Designing a minibinder for Lentilactobacillus riboflavin kinase

Target sequence: MDPKQINNLPDDHEKLTTEDLLKYRYETKGELINAQMDGQSIINPKDDPTRIPDSGEYTGIVKIADQERITPVTVKNSSKTKASAVIYLNLHGFTKLPHYSPIPVSIKWIKRR

Starting binder sequence: PSKLEKILRIFEVFIIKTMLKIEDLIEKYEANPTPENREKLFEDIEQELKKLIRDMINVLKHYFQ

Modelled complex:
């Protein structure tokens, strides 16, 4: 963990806003499901639900295995609870990814589009 | 992780995706609840559930040939 990121995080009693996640370039971790049935693939976030951005369009640094790309991503978050979310992305430019197998992935949030 | 564990993790994602889409559809209907939009809502939910079933079966076909 980057020591600067640790020093900049709010305490446990404060929820990070979407703006905070972008400001800190928070790293959301998850699992990618490479199932391109609608031209997009899906990440299941495996992080604290309060650390997932609001529904919206973003640019993020997406890392899958040893590949890292600046990628448009879409967050769908529940309007009623923050416990349910999925993240969509196009895997254009990523190579040799298995289908239908969970793959570790991370996203560092850069900006809202 | 076992084959079964991988399948269940994938199903979890598909189910969450479908729940979020249905939530959006219901909210859209509630914003303009005409009889025509009610029928559209049921049609759209049916299509999303059919898609979920198809997606789940495709995962099973991948793992069990």
């Amino acid at each position: 963990m980057d020591p600067k990121q640790i020093n900049n995080l709010p305490d446990d009693h404060e929820k990070l806003t979407t703006e905070d996640l972008l400001k800190y370039r928070y790293e959301t971790k998850g699992e990618l499901i490479n199932a391109q049935m609608d031209g997009q693939s899906i990440i299941n976030p495996k992080d604290d639900p309060t650390r997932i951005p609001d529904s919206g369009e973003y640019t993020g640094i997406v890392k899958i295995a040893d590949q890292e790309r600046i990628t448009p991503v879409t967050v769908k978050n529940s309007s009623k609870t923050k416990a349910s979310a999925v993240i969509y992305l196009n895997l254009h430019g990523f190579t040799k990814l298995p289908h239908y197998s969970p793959i570790p992935v991370s996203i560092k949030w850069i900006k809202r589009r | 992780p076992s084959k079964l564990e991988k399948i269940l993790r994938i199903f979890e994602v598909f189910i969450i995706k479908t729940m979020l889409k249905i939530e959006d559809l219901i909210e859209k209907y509630e914003a303009n609840p005409t009889p025509e939009n009610r029928e559209k809502l049921f049609e759209d939910i049916e299509q999303e559930l059919k898609k979920l079933i198809r997606d789940m079966i495709n995962v099973l076909k991948h793992y069990f040939q």

All structures and outcomes here are computed, so each statement about binding is a prediction from a scored model of the interface, not a measurement.

With the starting binder as the parent sequence, what happens on changing arginine 9 to asparagine and tyrosine 63 to leucine?

Prediction: The variant ranks far lower and has no reliable bound structure. In the parent, Arg9 on the first helix forms a salt bridge with target Glu31 and rests against Pro102, while Tyr63 on the second helix lies against target Tyr100 and hydrogen-bonds to its backbone. Asparagine lacks the charge and leucine the hydroxyl, so either loss could be responsible.

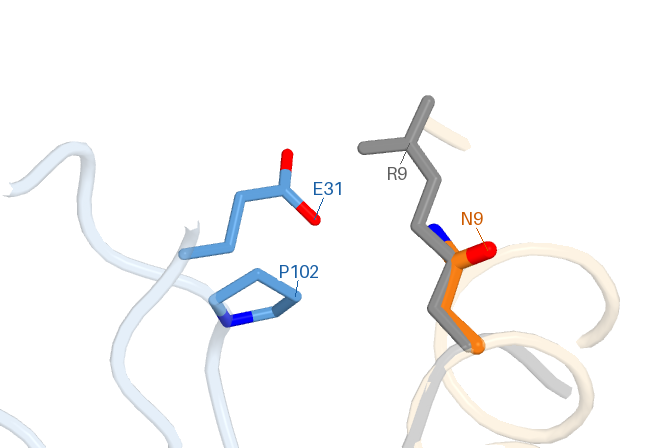
Arginine 9 to asparagine near target Glu31 and Pro102, with the old side chain gray, the new one orange and target residues blue. The close-ups each come from a single predicted structure, whose polar contacts are dashed; the text counts only contacts that most of the models share.

What follows from changing phenylalanine 14 to tryptophan and tyrosine 63 to lysine?

Prediction: The pair is predicted to destabilize the complex greatly, and the binder's placement is uncertain. Phe14, on the first helix, had a nonpolar partner in target Met37. Tryptophan may be too large there, or lysine may be a poor substitute for the ring beside target Tyr100.

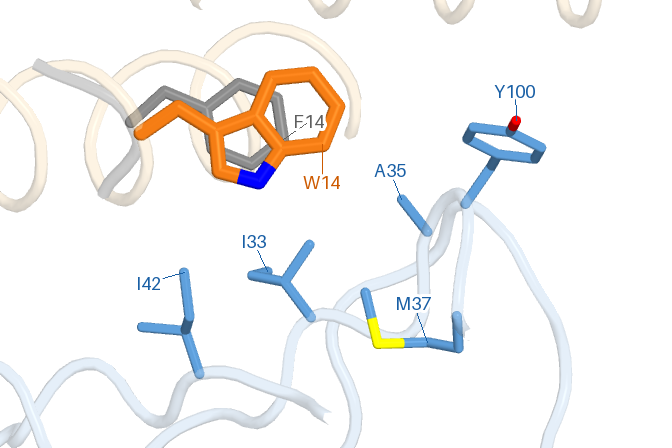
Phenylalanine 14 to tryptophan, with target Ile33, Ala35, Met37, Ile42 and Tyr100.

How does the binder fare on changing glutamate 12 to threonine and histidine 62 to phenylalanine?

Prediction: It ranks about level, and the parent stays. Thr12 gives up the salt bridge to target Lys46, while Phe62 lies against target Tyr100 as histidine did. The bridge may contribute little, unless the new ring offsets its loss.

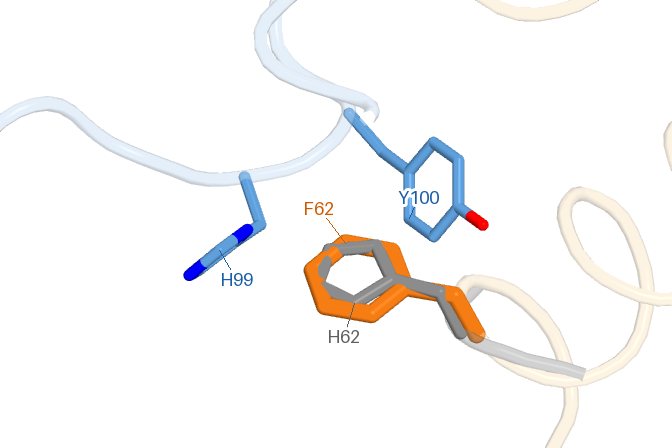
Histidine 62 to phenylalanine beside target His99 and Tyr100.

What is the effect of changing leucine 20 to phenylalanine and isoleucine 57 to lysine?

Prediction: Predicted binding is weaker. Leu20, on the first helix, sits against target Lys76, Ser78, Ala85 and Val86. Phenylalanine also reaches Asn77 and Ser84, but binder Glu23 loses its hydrogen bonds to target Ser78 and Ser79, and Glu12 loses its salt bridge. The ring may displace the helix, though Lys57, which makes no lasting target contact, could act through the fold.

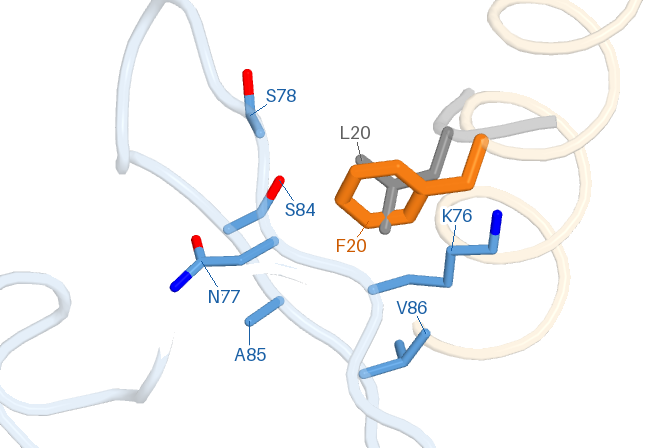
Leucine 20 to phenylalanine among target Lys76, Asn77, Ser78, Ser84, Ala85 and Val86.

What comes of changing arginine 38 to lysine and histidine 62 to tyrosine?

Prediction: The ranking is essentially unchanged, so neither is kept. Binder position 38 stays clear of the target either way. Tyr62 touches target His99 as well as Tyr100, but the wider contact brings no evident gain here.

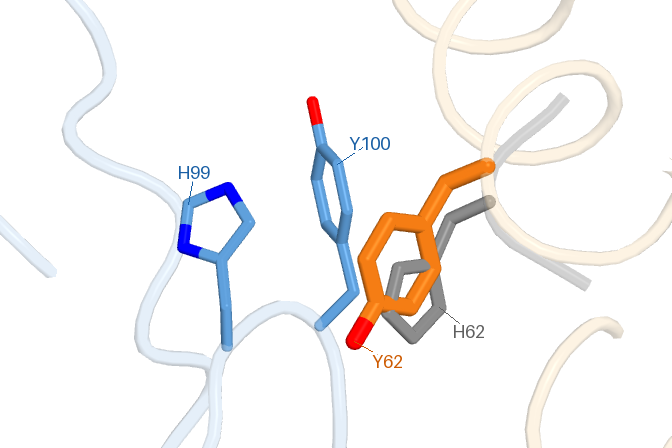
Histidine 62 to tyrosine beside target His99 and Tyr100.

What about changing glutamate 23 to arginine and aspartate 55 to methionine?

Prediction: This variant is far inferior by the score, with no dependable binding arrangement. Glu23 hydrogen-bonded to a target loop through Ser78, Ser79 and the backbone of Lys80, and Asp55 touched target Met37. Arginine cannot replace carboxylate as a hydrogen-bond acceptor and brings positive charge toward a lysine, a plausible cause that Met55 prevents us from isolating.

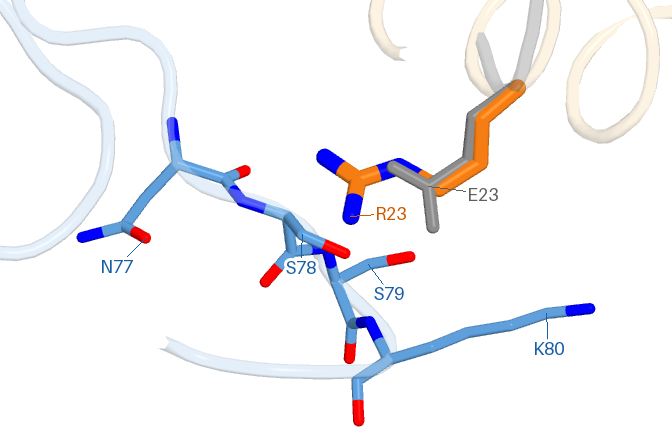
Glutamate 23 to arginine, with the variant overlaid on the parent's pose, near target Asn77, Ser78, Ser79 and Lys80.

What results from changing lysine 17 to alanine and methionine 19 to tyrosine?

Prediction: The variant ranks higher and becomes the parent sequence. Lys17 lay against target Ile42 and Tyr88, whereas Ala17 touches Val86, and binder Phe14 now reaches Ile42. Tyr19 only grazes target Ser78, where methionine had no stable contact. Removing a long, charged side chain may let the helix settle onto nonpolar surface, outweighing a lost hydrogen bond from Glu23 to target Ser79, but the two changes share the credit.

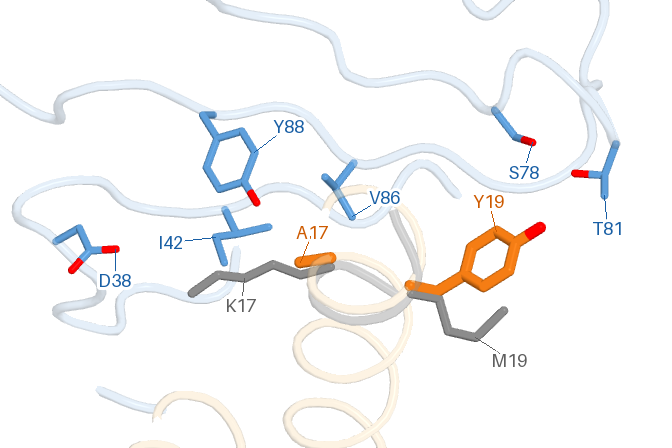
Lysine 17 to alanine and methionine 19 to tyrosine, with target Asp38, Ile42, Ser78, Thr81, Val86 and Tyr88.

How does changing phenylalanine 14 to valine and histidine 62 to tyrosine compare?

Prediction: Predicted binding is about the same, and the parent is retained. The shorter Val14 loses touch with target Met37 and Ile42, while Tyr62 again adds target His99. Either both effects are small or they cancel.

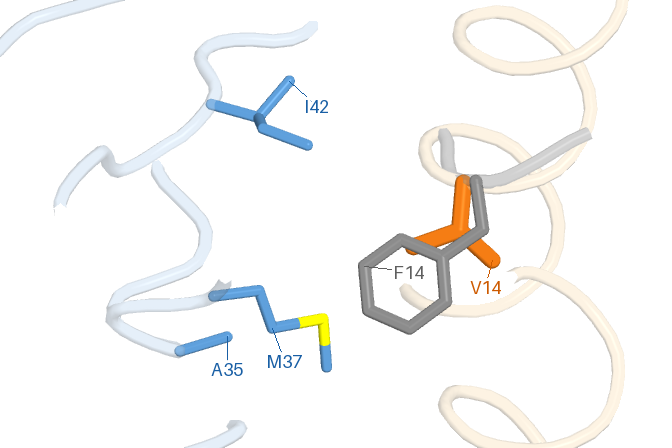
Phenylalanine 14 to valine near target Ala35, Met37 and Ile42.

What happens on changing lysine 6 to arginine and glutamate 27 to serine?

Prediction: The variant ranks alongside the parent and is not adopted. Arg6, near the start of the first helix, rests on target Pro102 as lysine did. Ser27 drops the hydrogen bond to target Ser79, which suggests that this bond is dispensable here.

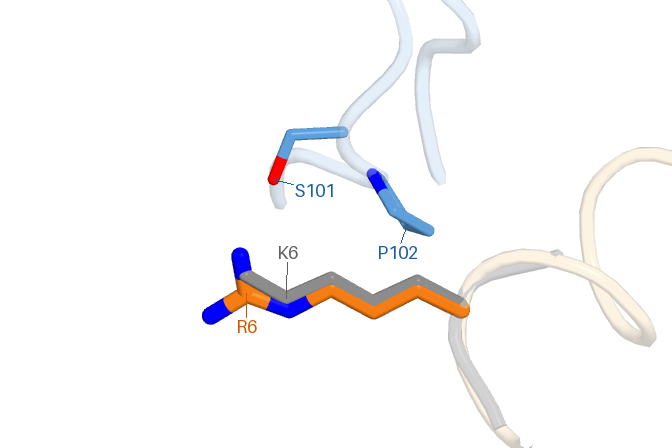
Lysine 6 to arginine beside target Ser101 and Pro102.

What follows from changing lysine 6 to glutamine and histidine 62 to tyrosine?

Prediction: The pair is predicted to stabilize the complex, and both changes enter the parent sequence. Gln6 keeps the contact with target Pro102 and adds a hydrogen bond to Ser101, while Tyr62 spans target His99 and Tyr100. Binder Lys51 loses a salt bridge to target Asp38, and Tyr63 loses its bond to the Tyr100 backbone. Since earlier variants with Tyr62 were neutral, the glutamine amide is the likelier contributor, although it is never tested alone.

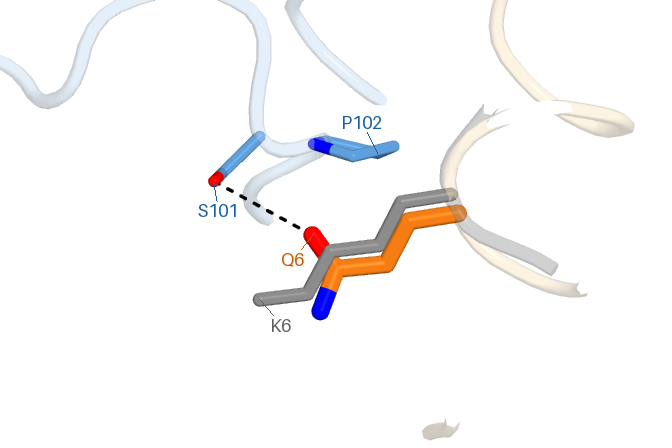
Lysine 6 to glutamine beside target Ser101 and Pro102.

What is the effect of changing leucine 20 to isoleucine and tyrosine 63 to asparagine?

Prediction: The variant ranks lower. Ile20 gains target Asn77 but loses Val86, as does binder Ile16, and the salt bridge from Asp24 to target Lys76 disappears. Branching close to the backbone may fit this site less well. Tyr63 only brushes target Tyr100, Ser101 and Pro102 in this parent, but asparagine retains even less and may also matter.

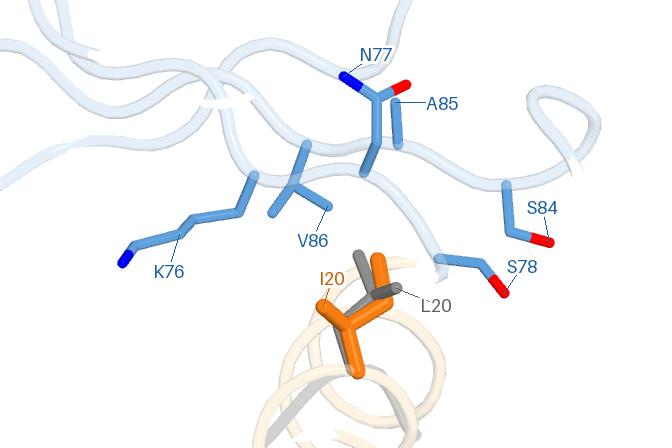
Leucine 20 to isoleucine among target Lys76, Asn77, Ser78, Ser84, Ala85 and Val86.

What comes of changing glutamate 23 to aspartate and valine 59 to phenylalanine?

Prediction: Predicted binding is much weaker. Asp23 keeps the charge but loses the hydrogen bonds to target Ser78 and the Ser79 backbone, suggesting that reach matters. Phe59, on the second helix, contacts target Tyr100 as valine did, and its bulk might explain why Gln6 separates from target Ser101 and Pro102.

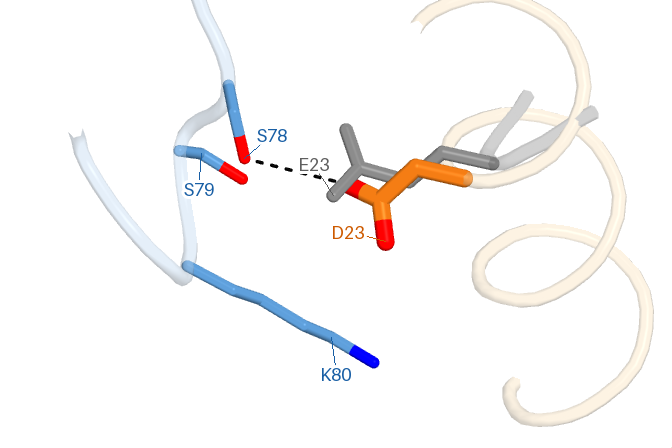
Glutamate 23 to aspartate near target Ser78, Ser79 and Lys80.

How does the binder fare on changing arginine 9 to glutamate and glutamate 23 to tryptophan?

Prediction: It falls far below the parent. Glu9 loses target Glu31 and Pro102, and its negative charge would be expected to repel Glu31. Trp23 leans on target Lys80 in place of bonding to the serines. Polar anchors toward both ends of the helix are thus removed together.

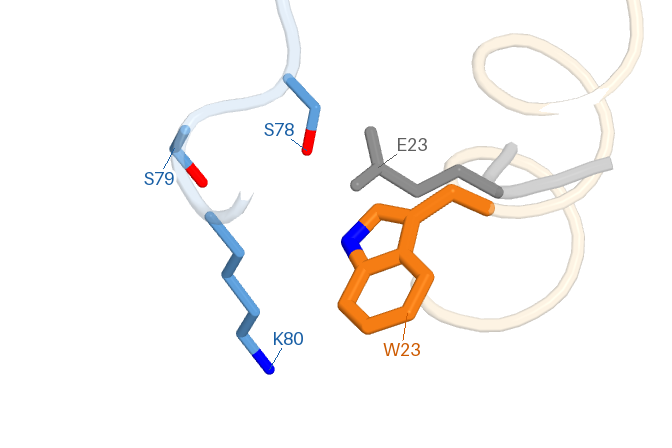
Glutamate 23 to tryptophan near target Ser78, Ser79 and Lys80.

What about changing isoleucine 10 to phenylalanine and lysine 21 to glutamine?

Prediction: The variant is markedly inferior by the score. Phe10 keeps isoleucine's target partners, Ile33, Tyr100 and Pro102, and adds Ala35. Gln21 hydrogen-bonds to target Lys76, where lysine only skimmed Tyr88. However, Gln6 loses target Ser101 and Pro102, and Tyr62 loses His99, so the larger ring may be prying its neighbors away.

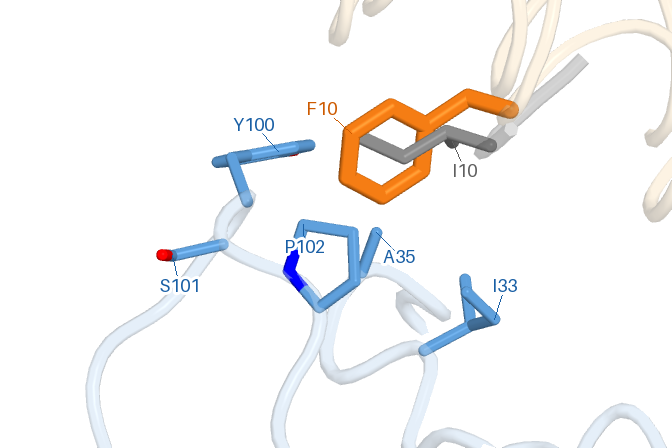
Isoleucine 10 to phenylalanine among target Ile33, Ala35, Tyr100, Ser101 and Pro102.

What results from changing leucine 20 to tyrosine and asparagine 58 to valine?

Prediction: These changes are predicted to destabilize the complex. Tyr20 hydrogen-bonds to the backbone of target Ser78 and Ser84 but leaves Ala85, and Val58 loses asparagine's faint contact with target Tyr100. Farther along the first helix, Gln6 detaches and Arg9 loses its bridge to target Glu31. Accommodating the ring may tilt the whole helix.

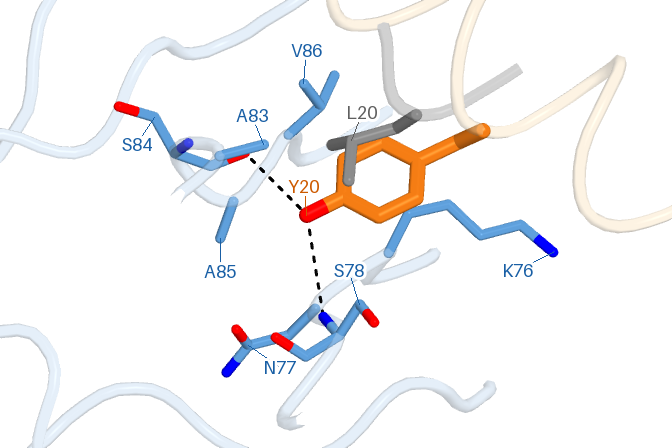
Leucine 20 to tyrosine among target Lys76, Asn77, Ser78, Ala83, Ser84, Ala85 and Val86.

How does changing tyrosine 19 to lysine and leucine 20 to phenylalanine compare?

Prediction: The variant ranks much lower. Lys19, like tyrosine, makes only glancing contact near target Ser78. Phe20 gains target Asn77 but loses Ser84 and Ala85, while binder Arg9 and Ile10 come off target Pro102. This again suggests a poor fit for a ring at position 20, though losing Tyr19 may add to the cost.

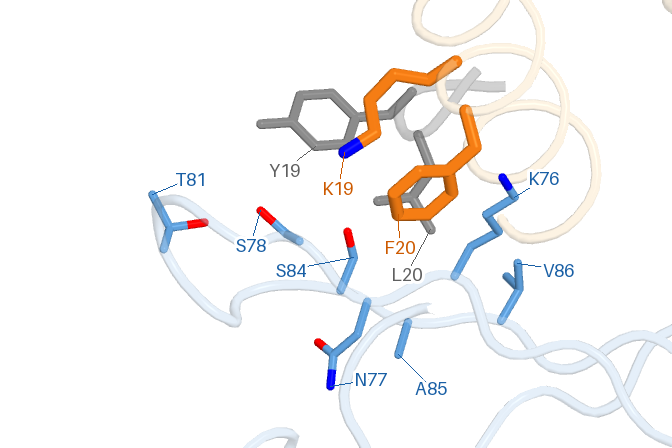
Leucine 20 to phenylalanine and tyrosine 19 to lysine, with target Lys76, Asn77, Ser78, Thr81, Ser84, Ala85 and Val86.

What happens on changing glutamate 23 to tyrosine and glutamate 27 to threonine?

Prediction: A large drop in predicted binding follows. Tyr23 scarcely reaches target Lys80 and Thr27 has no lasting contact, so both glutamates' hydrogen bonds to the serine loop are gone. Because the earlier variant with Ser27 was tolerated, position 23 is the likelier cause.

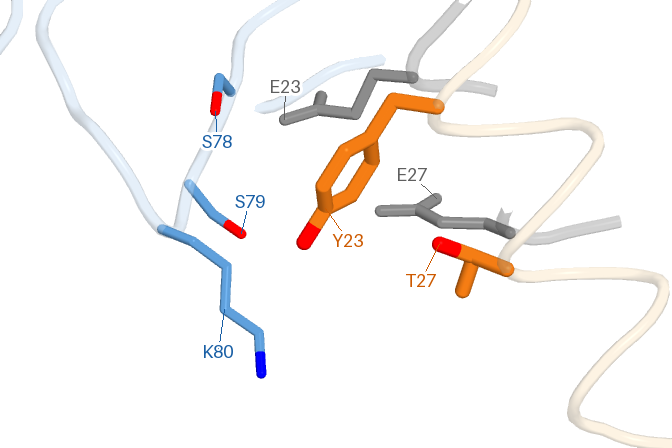
Glutamate 23 to tyrosine and glutamate 27 to threonine near target Ser78, Ser79 and Lys80.

What follows from changing arginine 9 to lysine and glutamate 27 to aspartate?

Prediction: The variant is superior by the score, and both changes are kept. Lys9 preserves the salt bridge to target Glu31 and the contact with Pro102, and also lies against Glu31. Asp27 keeps the hydrogen bond to target Ser79 and adds a salt bridge to Lys80. Both retain their charge and may simply place it better, but their contributions cannot be separated.

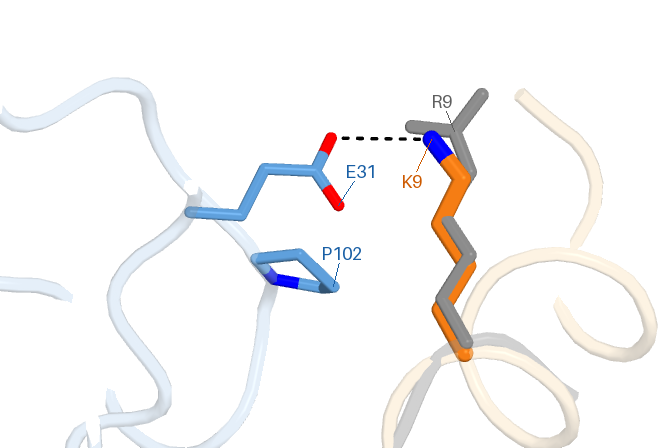
Arginine 9 to lysine beside target Glu31 and Pro102.

This is the best design overall. It carries Gln6, Lys9, Ala17, Tyr19, Asp27 and Tyr62, ranks far above the starting binder and has a confidently predicted interface.

Final binder sequence: PSKLEQILKIFEVFIIATYLKIEDLIDKYEANPTPENREKLFEDIEQELKKLIRDMINVLKYYFQ

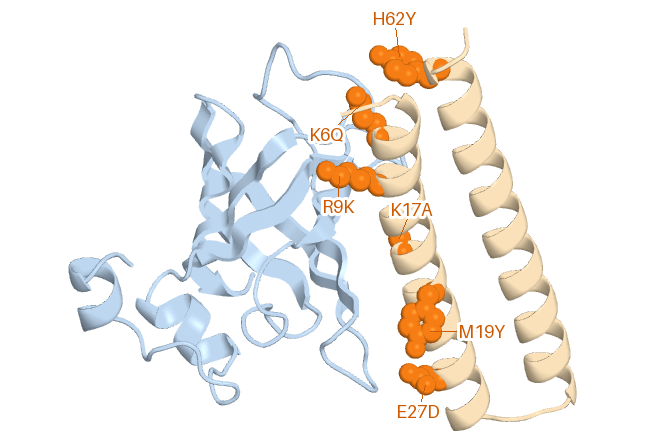
The final complex, with the target pale blue, the binder pale orange and side chains that differ from the start as orange spheres.

Against this target, the predictions favor a first helix with a closely fitted nonpolar face. Binder Ile10 and Val13 cover target Ile33, Phe14 meets Met37 and Ile42, and Ile16, a small Ala17 and Leu20 gather around Val86. Polar anchors flank this face. At one end, the favored choices are glutamine at 6 for target Ser101 and a positive side chain at 9 for Glu31. At the other, they are a full-length glutamate at 23 for Ser78 and Ser79, with aspartates at 24 and 27 for Lys76 and Lys80. On the second helix, Val59 and the rings of Tyr62 and Tyr63 cover target Tyr100.

Since every change came in a pair, the cautions are inferences. The predictions argue against a ring at binder position 10, replacing Leu20 or Glu23, removing the positive charge at 9, and giving up Tyr63. They favor side chains that fit without disturbing their neighbors over larger ones that merely touch more of the target.